Mutations at the interface of a nanobody with a DUF1844 protein

The starting design was a 122-residue nanobody that sat against several helices and the C-terminal tail of a DUF1844 domain-containing protein from Nostocales (the target sequence may be one domain of it). All structures and outcomes here were predicted by models, and none was checked by experiment.

Target: MVNYVPTFLGSVQKAIACTPNNNPNTEAYTQEVLPAARKIRQLAEELGKNQPSTEQMKEAISLLVKIFEVKQVDMEERRERLEEILNIHQLQNTFPEIMSSLKEPILI

Starting nanobody: QVQLVESGGGLVQAGGSLRLSCAASGRDSIPIQMGWFRQAPGKERDIVAAINTILGSTYYADSVKGRFTISRDNAKNTVYLQMNSLKPEDTAVYYCNARAVDLGSGEKYDSWGQGTQVTVSS

Numbering is sequential along each chain and follows no antibody scheme. In CDR2, Leu55 lay among target Met75, Arg78, Arg79, Leu102 and Pro105, and Asn52 hydrogen-bonded to target Ser101 and Pro105. The binder's Gln33 and Tyr59 covered the hydrophobic end of the tail, target Ile106 to Ile108, while CDR3 reached target Glu97. Each candidate was compared with the reference, the best design up to that point. Mutated residues always belong to the binder.

1. Leucine in place of Ile30, arginine in place of Leu55, phenylalanine in place of Leu103 and serine in place of Gly106 were predicted to weaken binding greatly. The candidate could not be placed reliably on the target. Position 55 lay beside target Arg78 and Arg79, so charge repulsion was a plausible cause, although the other mutations may have contributed.

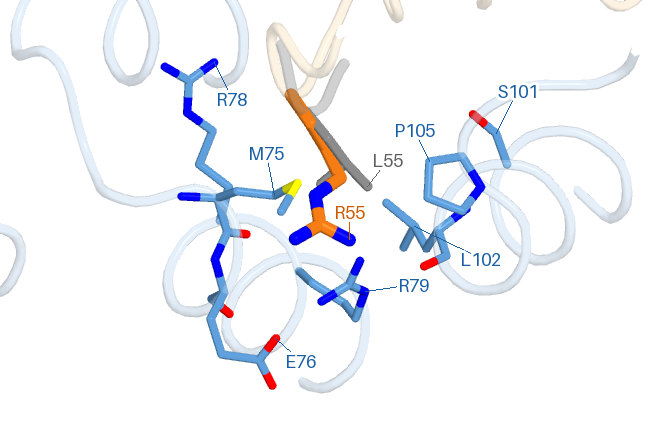
Arginine (orange) in place of Leu55 (gray), overlaid on the reference pose near target Met75, Arg78 and Arg79 (blue). Here and below, any dashes link polar atoms that lie close in one sampled model; only those that persist from model to model count as bonds in the text.

2. Tryptophan in place of Ile30, lysine in place of Arg99 and phenylalanine in place of Val101 were predicted to strengthen binding. In CDR1, Ile30 had met only target Lys58, whereas the tryptophan also spread over target Ile61, Ser62, Glu97 and Ile98. In CDR3, Phe101 added target Pro96 to the valine's contact with Glu97, and Lys99 rested against target Leu107. The larger rings probably buried more helical surface, though no mutation was tested alone. This candidate became the reference.

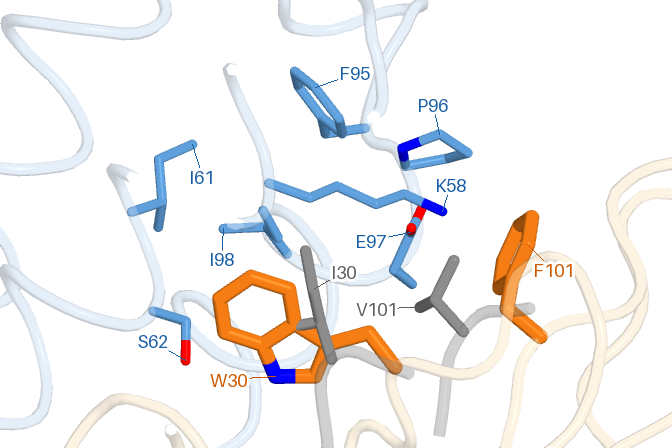
Tryptophan in place of Ile30 and phenylalanine in place of Val101, with target Ile61, Pro96, Glu97 and Ile98.

3. Lysine in place of Asn52, valine in place of Ile54, aspartate in place of Ser57 and arginine in place of Lys99 gave a better predicted binder. Lys52 kept hydrogen bonds to the backbone of target Ser101 and Glu104, gave up target Pro105 and lay against target Ile106. An amine suits the carbonyls exposed where a helix ends. Val54 stayed on target Ile98 and gained a backbone hydrogen bond to target Ser101. Asp57 exchanged the serine's contacts with target Met75 and Pro105 for a salt bridge to target Arg79, and the restored Arg99 remained on target Leu107. All four were carried into the new reference.

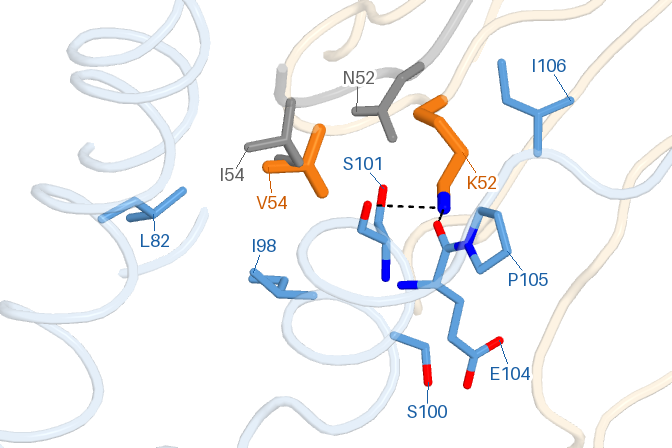
Lysine in place of Asn52 and valine in place of Ile54, with target Ile98, Ser101, Glu104 and Ile106.

4. Arginine in place of Lys52, isoleucine in place of Val54, serine in place of Asp57 and valine in place of Phe101 were predicted to diminish binding sharply. No dependable binding mode emerged. Three mutations restored starting residues, removing among other things the charge that paired with target Arg79. The bulkier Arg52 may also have fitted poorly at the helix end.

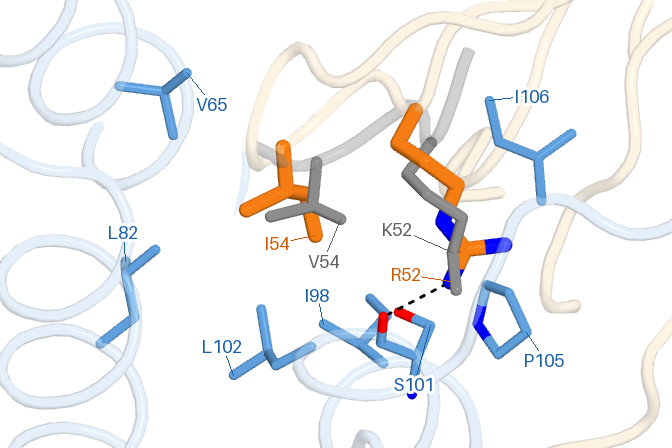
Arginine in place of Lys52 and isoleucine in place of Val54, near target Ile98, Ser101 and Ile106.

5. Glycine in place of Asp57, aspartate in place of Tyr59 and leucine in place of Arg99 were predicted to be very harmful. The salt bridge to target Arg79 disappeared, and Leu99 did not hold the contact with target Leu107. Asp59 still touched target Ile106 and Ile108, but a small charged group was probably a poor substitute for a ring against those hydrophobic side chains.

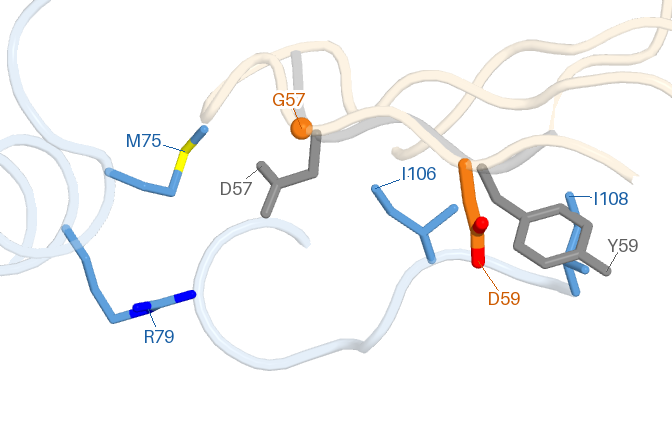
Aspartate in place of Tyr59 and glycine in place of Asp57, with target Arg79, Ile106 and Ile108.

6. A much poorer predicted binder resulted from isoleucine in place of Trp30, isoleucine in place of Val54 and proline in place of Leu55. Leu55 had filled a pocket lined by target Val65, Met75, Arg78, Arg79 and Leu102, of which proline kept only Met75 and a backbone hydrogen bond to Arg78. The pose shifted, Ile54 moved from target Ile98 and Ser101 to Met75, and Ile30 retained only target Ile98. Proline was probably too short and rigid for the pocket.

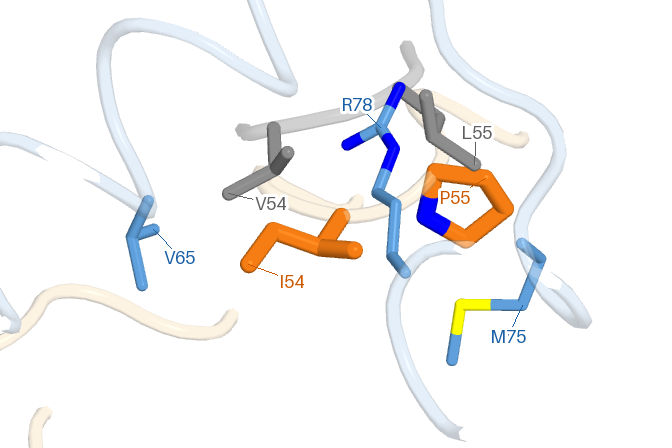
Proline in place of Leu55 and isoleucine in place of Val54, near target Val65, Met75 and Arg78, with the reference overlaid on the new pose.

7. With tyrosine in place of Ser29, leucine in place of Asp57, valine in place of Tyr59 and leucine in place of Phe101, binding was predicted to weaken severely. The complex was too uncertain for new contacts to be read. Leucine could not pair with target Arg79, and the rings that had covered target Ile106, Ile108 and Pro96 were gone, any of which may have mattered.

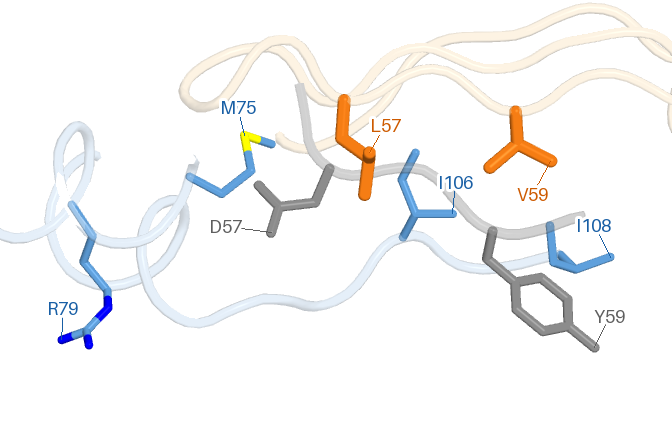
Leucine in place of Asp57 and valine in place of Tyr59, near target Arg79, Ile106 and Ile108.

8. Leucine in place of Ile32, leucine in place of Asp57 and proline in place of Phe101 were predicted to diminish binding greatly. Again no settled pose was found. Ile32 had fitted against target Glu97, Ser100 and Ser101, with a backbone hydrogen bond to the last, so even an isomer might have disturbed it. The loss of the acid at 57 and the ring at 101 offered equally possible explanations.

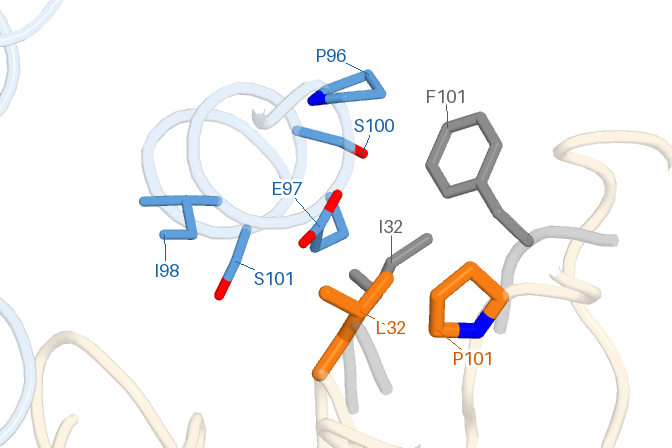
Leucine in place of Ile32 and proline in place of Phe101, near target Pro96, Glu97, Ser100 and Ser101.

9. The candidate with phenylalanine in place of Ser29, isoleucine in place of Trp30, histidine in place of Lys52 and leucine in place of Phe101 was a far poorer predicted binder. Its position on the target was unresolved. Histidine, shorter than lysine and mostly uncharged, may not have reached the backbone of target Ser101 and Glu104, and the rings at 30 and 101 were removed at the same time.

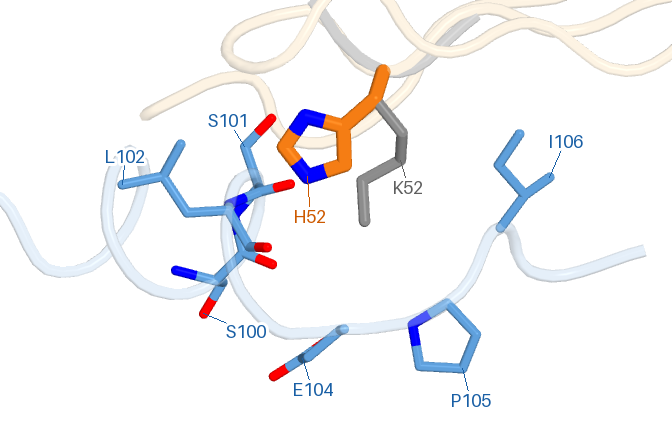
Histidine in place of Lys52, overlaid on the reference pose near target Ser101, Glu104 and Ile106.

10. Isoleucine in place of Val54, phenylalanine in place of Leu55 and phenylalanine in place of Tyr59 were predicted to weaken binding markedly. Phe55 kept target Leu102 and reached target Leu82 and Ser101, but left Val65, Met75, Arg78 and Arg79. Ile54 lost its hydrogen bond to target Ser101, while Phe59 preserved the tyrosine's contacts. This pointed to positions 54 and 55, where shape appeared to matter as well as hydrophobicity.

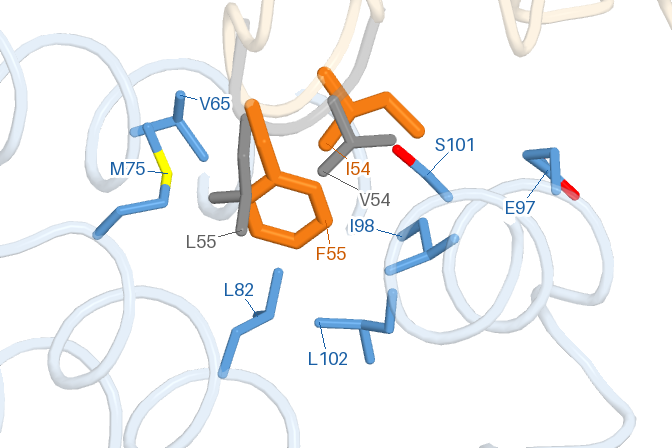
Phenylalanine in place of Leu55 and isoleucine in place of Val54, with target Met75, Leu82, Ile98 and Leu102.

11. Phenylalanine in place of Gln33, asparagine in place of Tyr59 and glutamine in place of Arg99 were predicted to be harmful. All three loosened the hold on the tail. Gln33 had hydrogen-bonded to the backbone of target Leu107, which a phenyl ring cannot do, and neither Phe33 nor Gln99 stayed in contact with the target. Asn59 kept target Ile106 but lost Ile108. The binder's Lys52 also came close to the like charge of target Arg79.

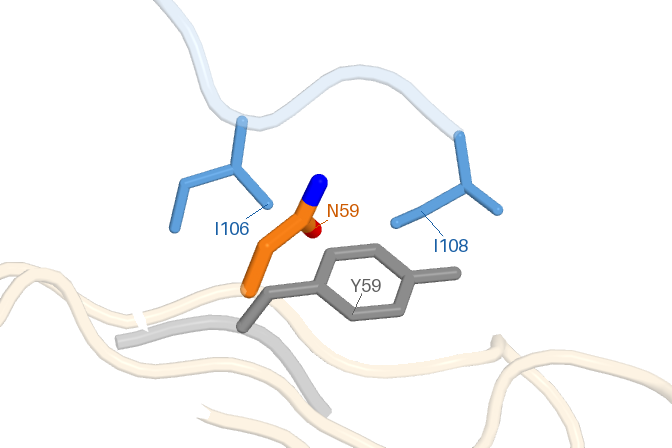
Asparagine in place of Tyr59, with target Ile106 and Ile108.

12. Binding was predicted to diminish steeply with leucine in place of Gln33, leucine in place of Tyr59 and tyrosine in place of Lys108. The model gave no trustworthy complex. Leucine could not supply the glutamine's hydrogen bond to target Leu107, nor tyrosine the lysine's salt bridge to target Glu104, so the tail had probably lost polar anchors at both ends.

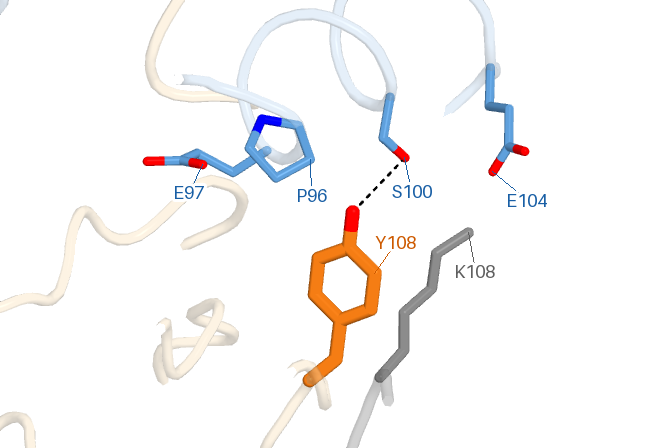
Tyrosine in place of Lys108, near target Glu97, Ser100 and Glu104.

13. Asparagine in place of each of Gln33, Thr53 and Tyr59, together with tyrosine in place of Phe101, produced a much poorer predicted binder. The shorter Asn33 bonded to the backbone of target Pro105 instead of Leu107, and Asn59 missed target Ile108. Asn53 only grazed target Ser101, as threonine had, and Tyr101 stayed on target Pro96 and Glu97. A new salt bridge from binder Arg99 to target Glu104 apparently did not offset the reduced coverage of the tail.

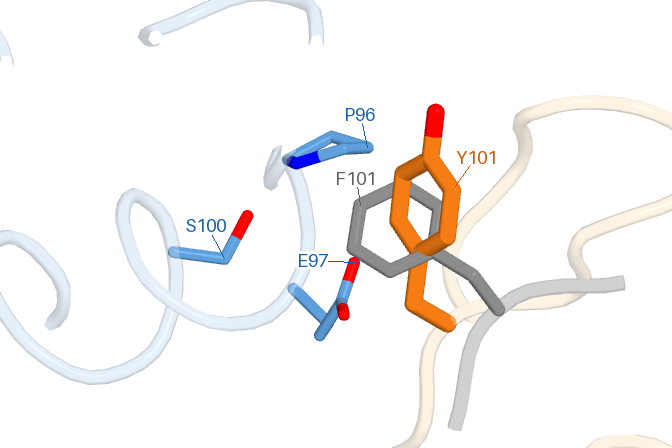
Tyrosine in place of Phe101, with target Pro96, Glu97 and Ser100.

14. Tyrosine in place of Ile32, arginine in place of Leu55, tyrosine in place of Asp57 and histidine in place of Phe101 were predicted to be highly harmful. The candidate found no clear seat on the target. The CDR2 mutations added a positive charge and removed a negative one beside target Arg79, which probably disfavored this site, and Tyr32 may have crowded the helix at target Ser100 and Ser101.

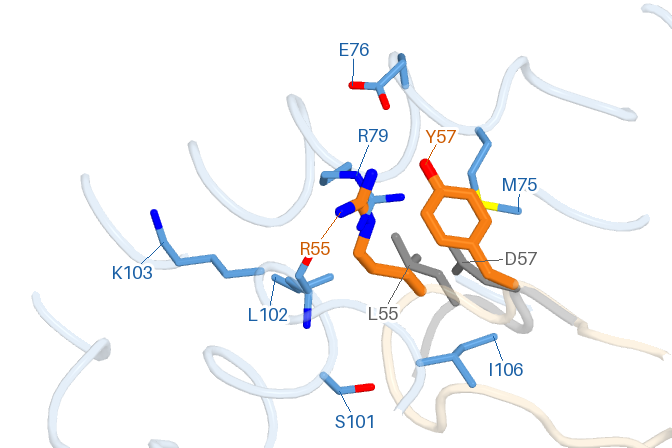
Arginine in place of Leu55 and tyrosine in place of Asp57, overlaid on the reference pose near target Met75, Arg79 and Leu102.

15. Phenylalanine in place of Trp30, asparagine in place of Asp102 and arginine in place of Lys108 were predicted to boost binding. Arg108 kept the salt bridge to target Glu104 and added a hydrogen bond to target Ser100, as a guanidinium group's several donors allow. Phe30 left target Ile61, Ser62 and Ile98 for Glu97, so the tryptophan's broad footprint had not been essential. Neither residue at 102 made a lasting contact, though removing a negative charge may have eased the approach to target Glu97. Binder Thr53 also gained a hydrogen bond to target Ser101. The three mutations were kept together in the new reference.

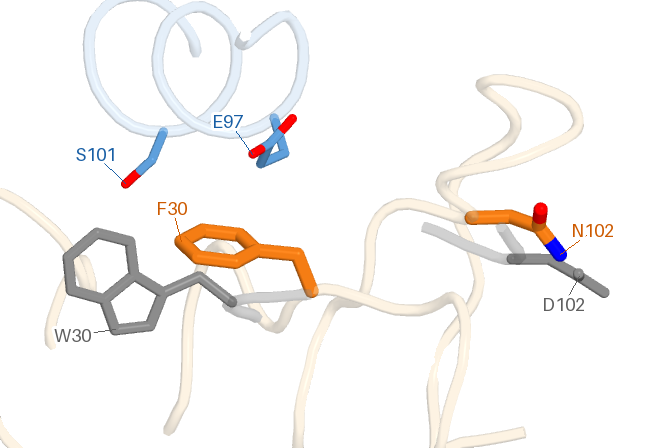
Phenylalanine in place of Trp30 and asparagine in place of Asp102, near target Glu97 and Ser101, with the earlier binder overlaid on the new pose.

16. Leucine in place of Ile32, valine in place of Ala50, asparagine in place of Thr53 and glutamine in place of Leu55 were predicted to weaken binding drastically. The pose could not be established. Glutamine would have brought a polar amide among target Val65, Met75 and Leu102, and positions 32 and 53 had both hydrogen-bonded to target Ser101, but the causes could not be separated.

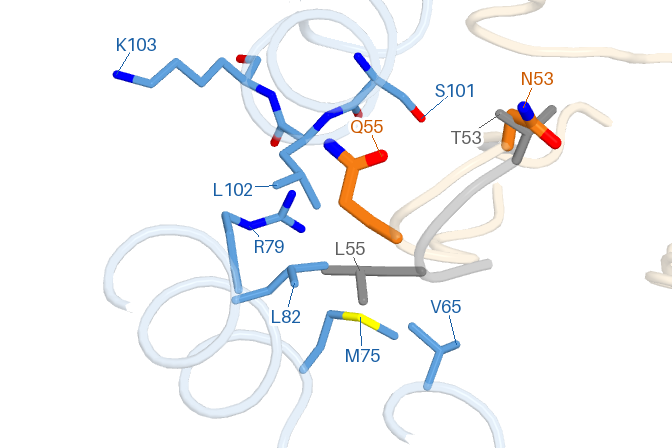
Glutamine in place of Leu55 and asparagine in place of Thr53, overlaid on the reference pose near target Val65, Met75, Ser101 and Leu102.

Candidate 15 was the best design overall and a far better predicted binder than the start, with a confidently modelled interface. It differed from the start by Phe30, Lys52, Val54, Asp57, Phe101, Asn102 and Arg108.

Final nanobody: QVQLVESGGGLVQAGGSLRLSCAASGRDSFPIQMGWFRQAPGKERDIVAAIKTVLGDTYYADSVKGRFTISRDNAKNTVYLQMNSLKPEDTAVYYCNARAFNLGSGERYDSWGQGTQVTVSS

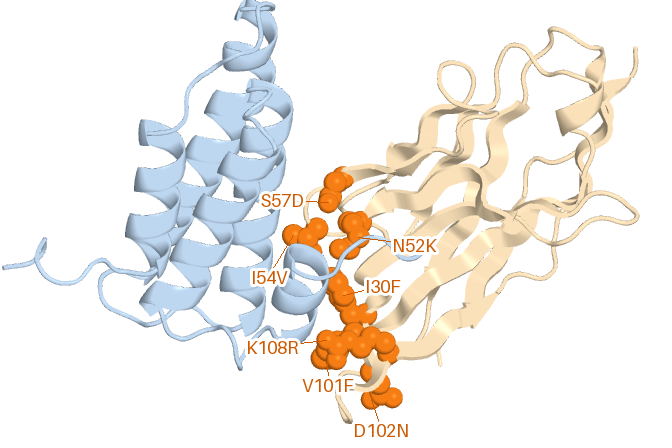
The whole final complex, with the target in pale blue, the binder in pale orange and side chains that differ from the start as orange spheres.

Because mutations always came in groups, the preferences at single positions remained inferences. In the pocket formed by target Val65, Met75, Arg78, Arg79 and Leu102, the predictions favored leucine at binder position 55, flanked by the compact Val54 and by an acid at 57 to pair with target Arg79. Along the helix from target Pro96 to Ser101, they favored aromatic rings at binder positions 30 and 101, with Ile32 and Thr53 against target Ser101. Where that helix gave way to the tail, they favored long basic side chains: Lys52 for the exposed backbone and Arg108 for target Ser100 and Glu104. The tail itself was best served by the binder's Gln33 bonding to its backbone, Tyr59 covering target Ile106 and Ile108, and a long basic residue at 99 against target Leu107.

The predictions disfavored candidates that put a charged, polar, aromatic or proline residue at binder position 55, removed the acid at 57, replaced Ile32 or Gln33, or placed a small side chain at 59.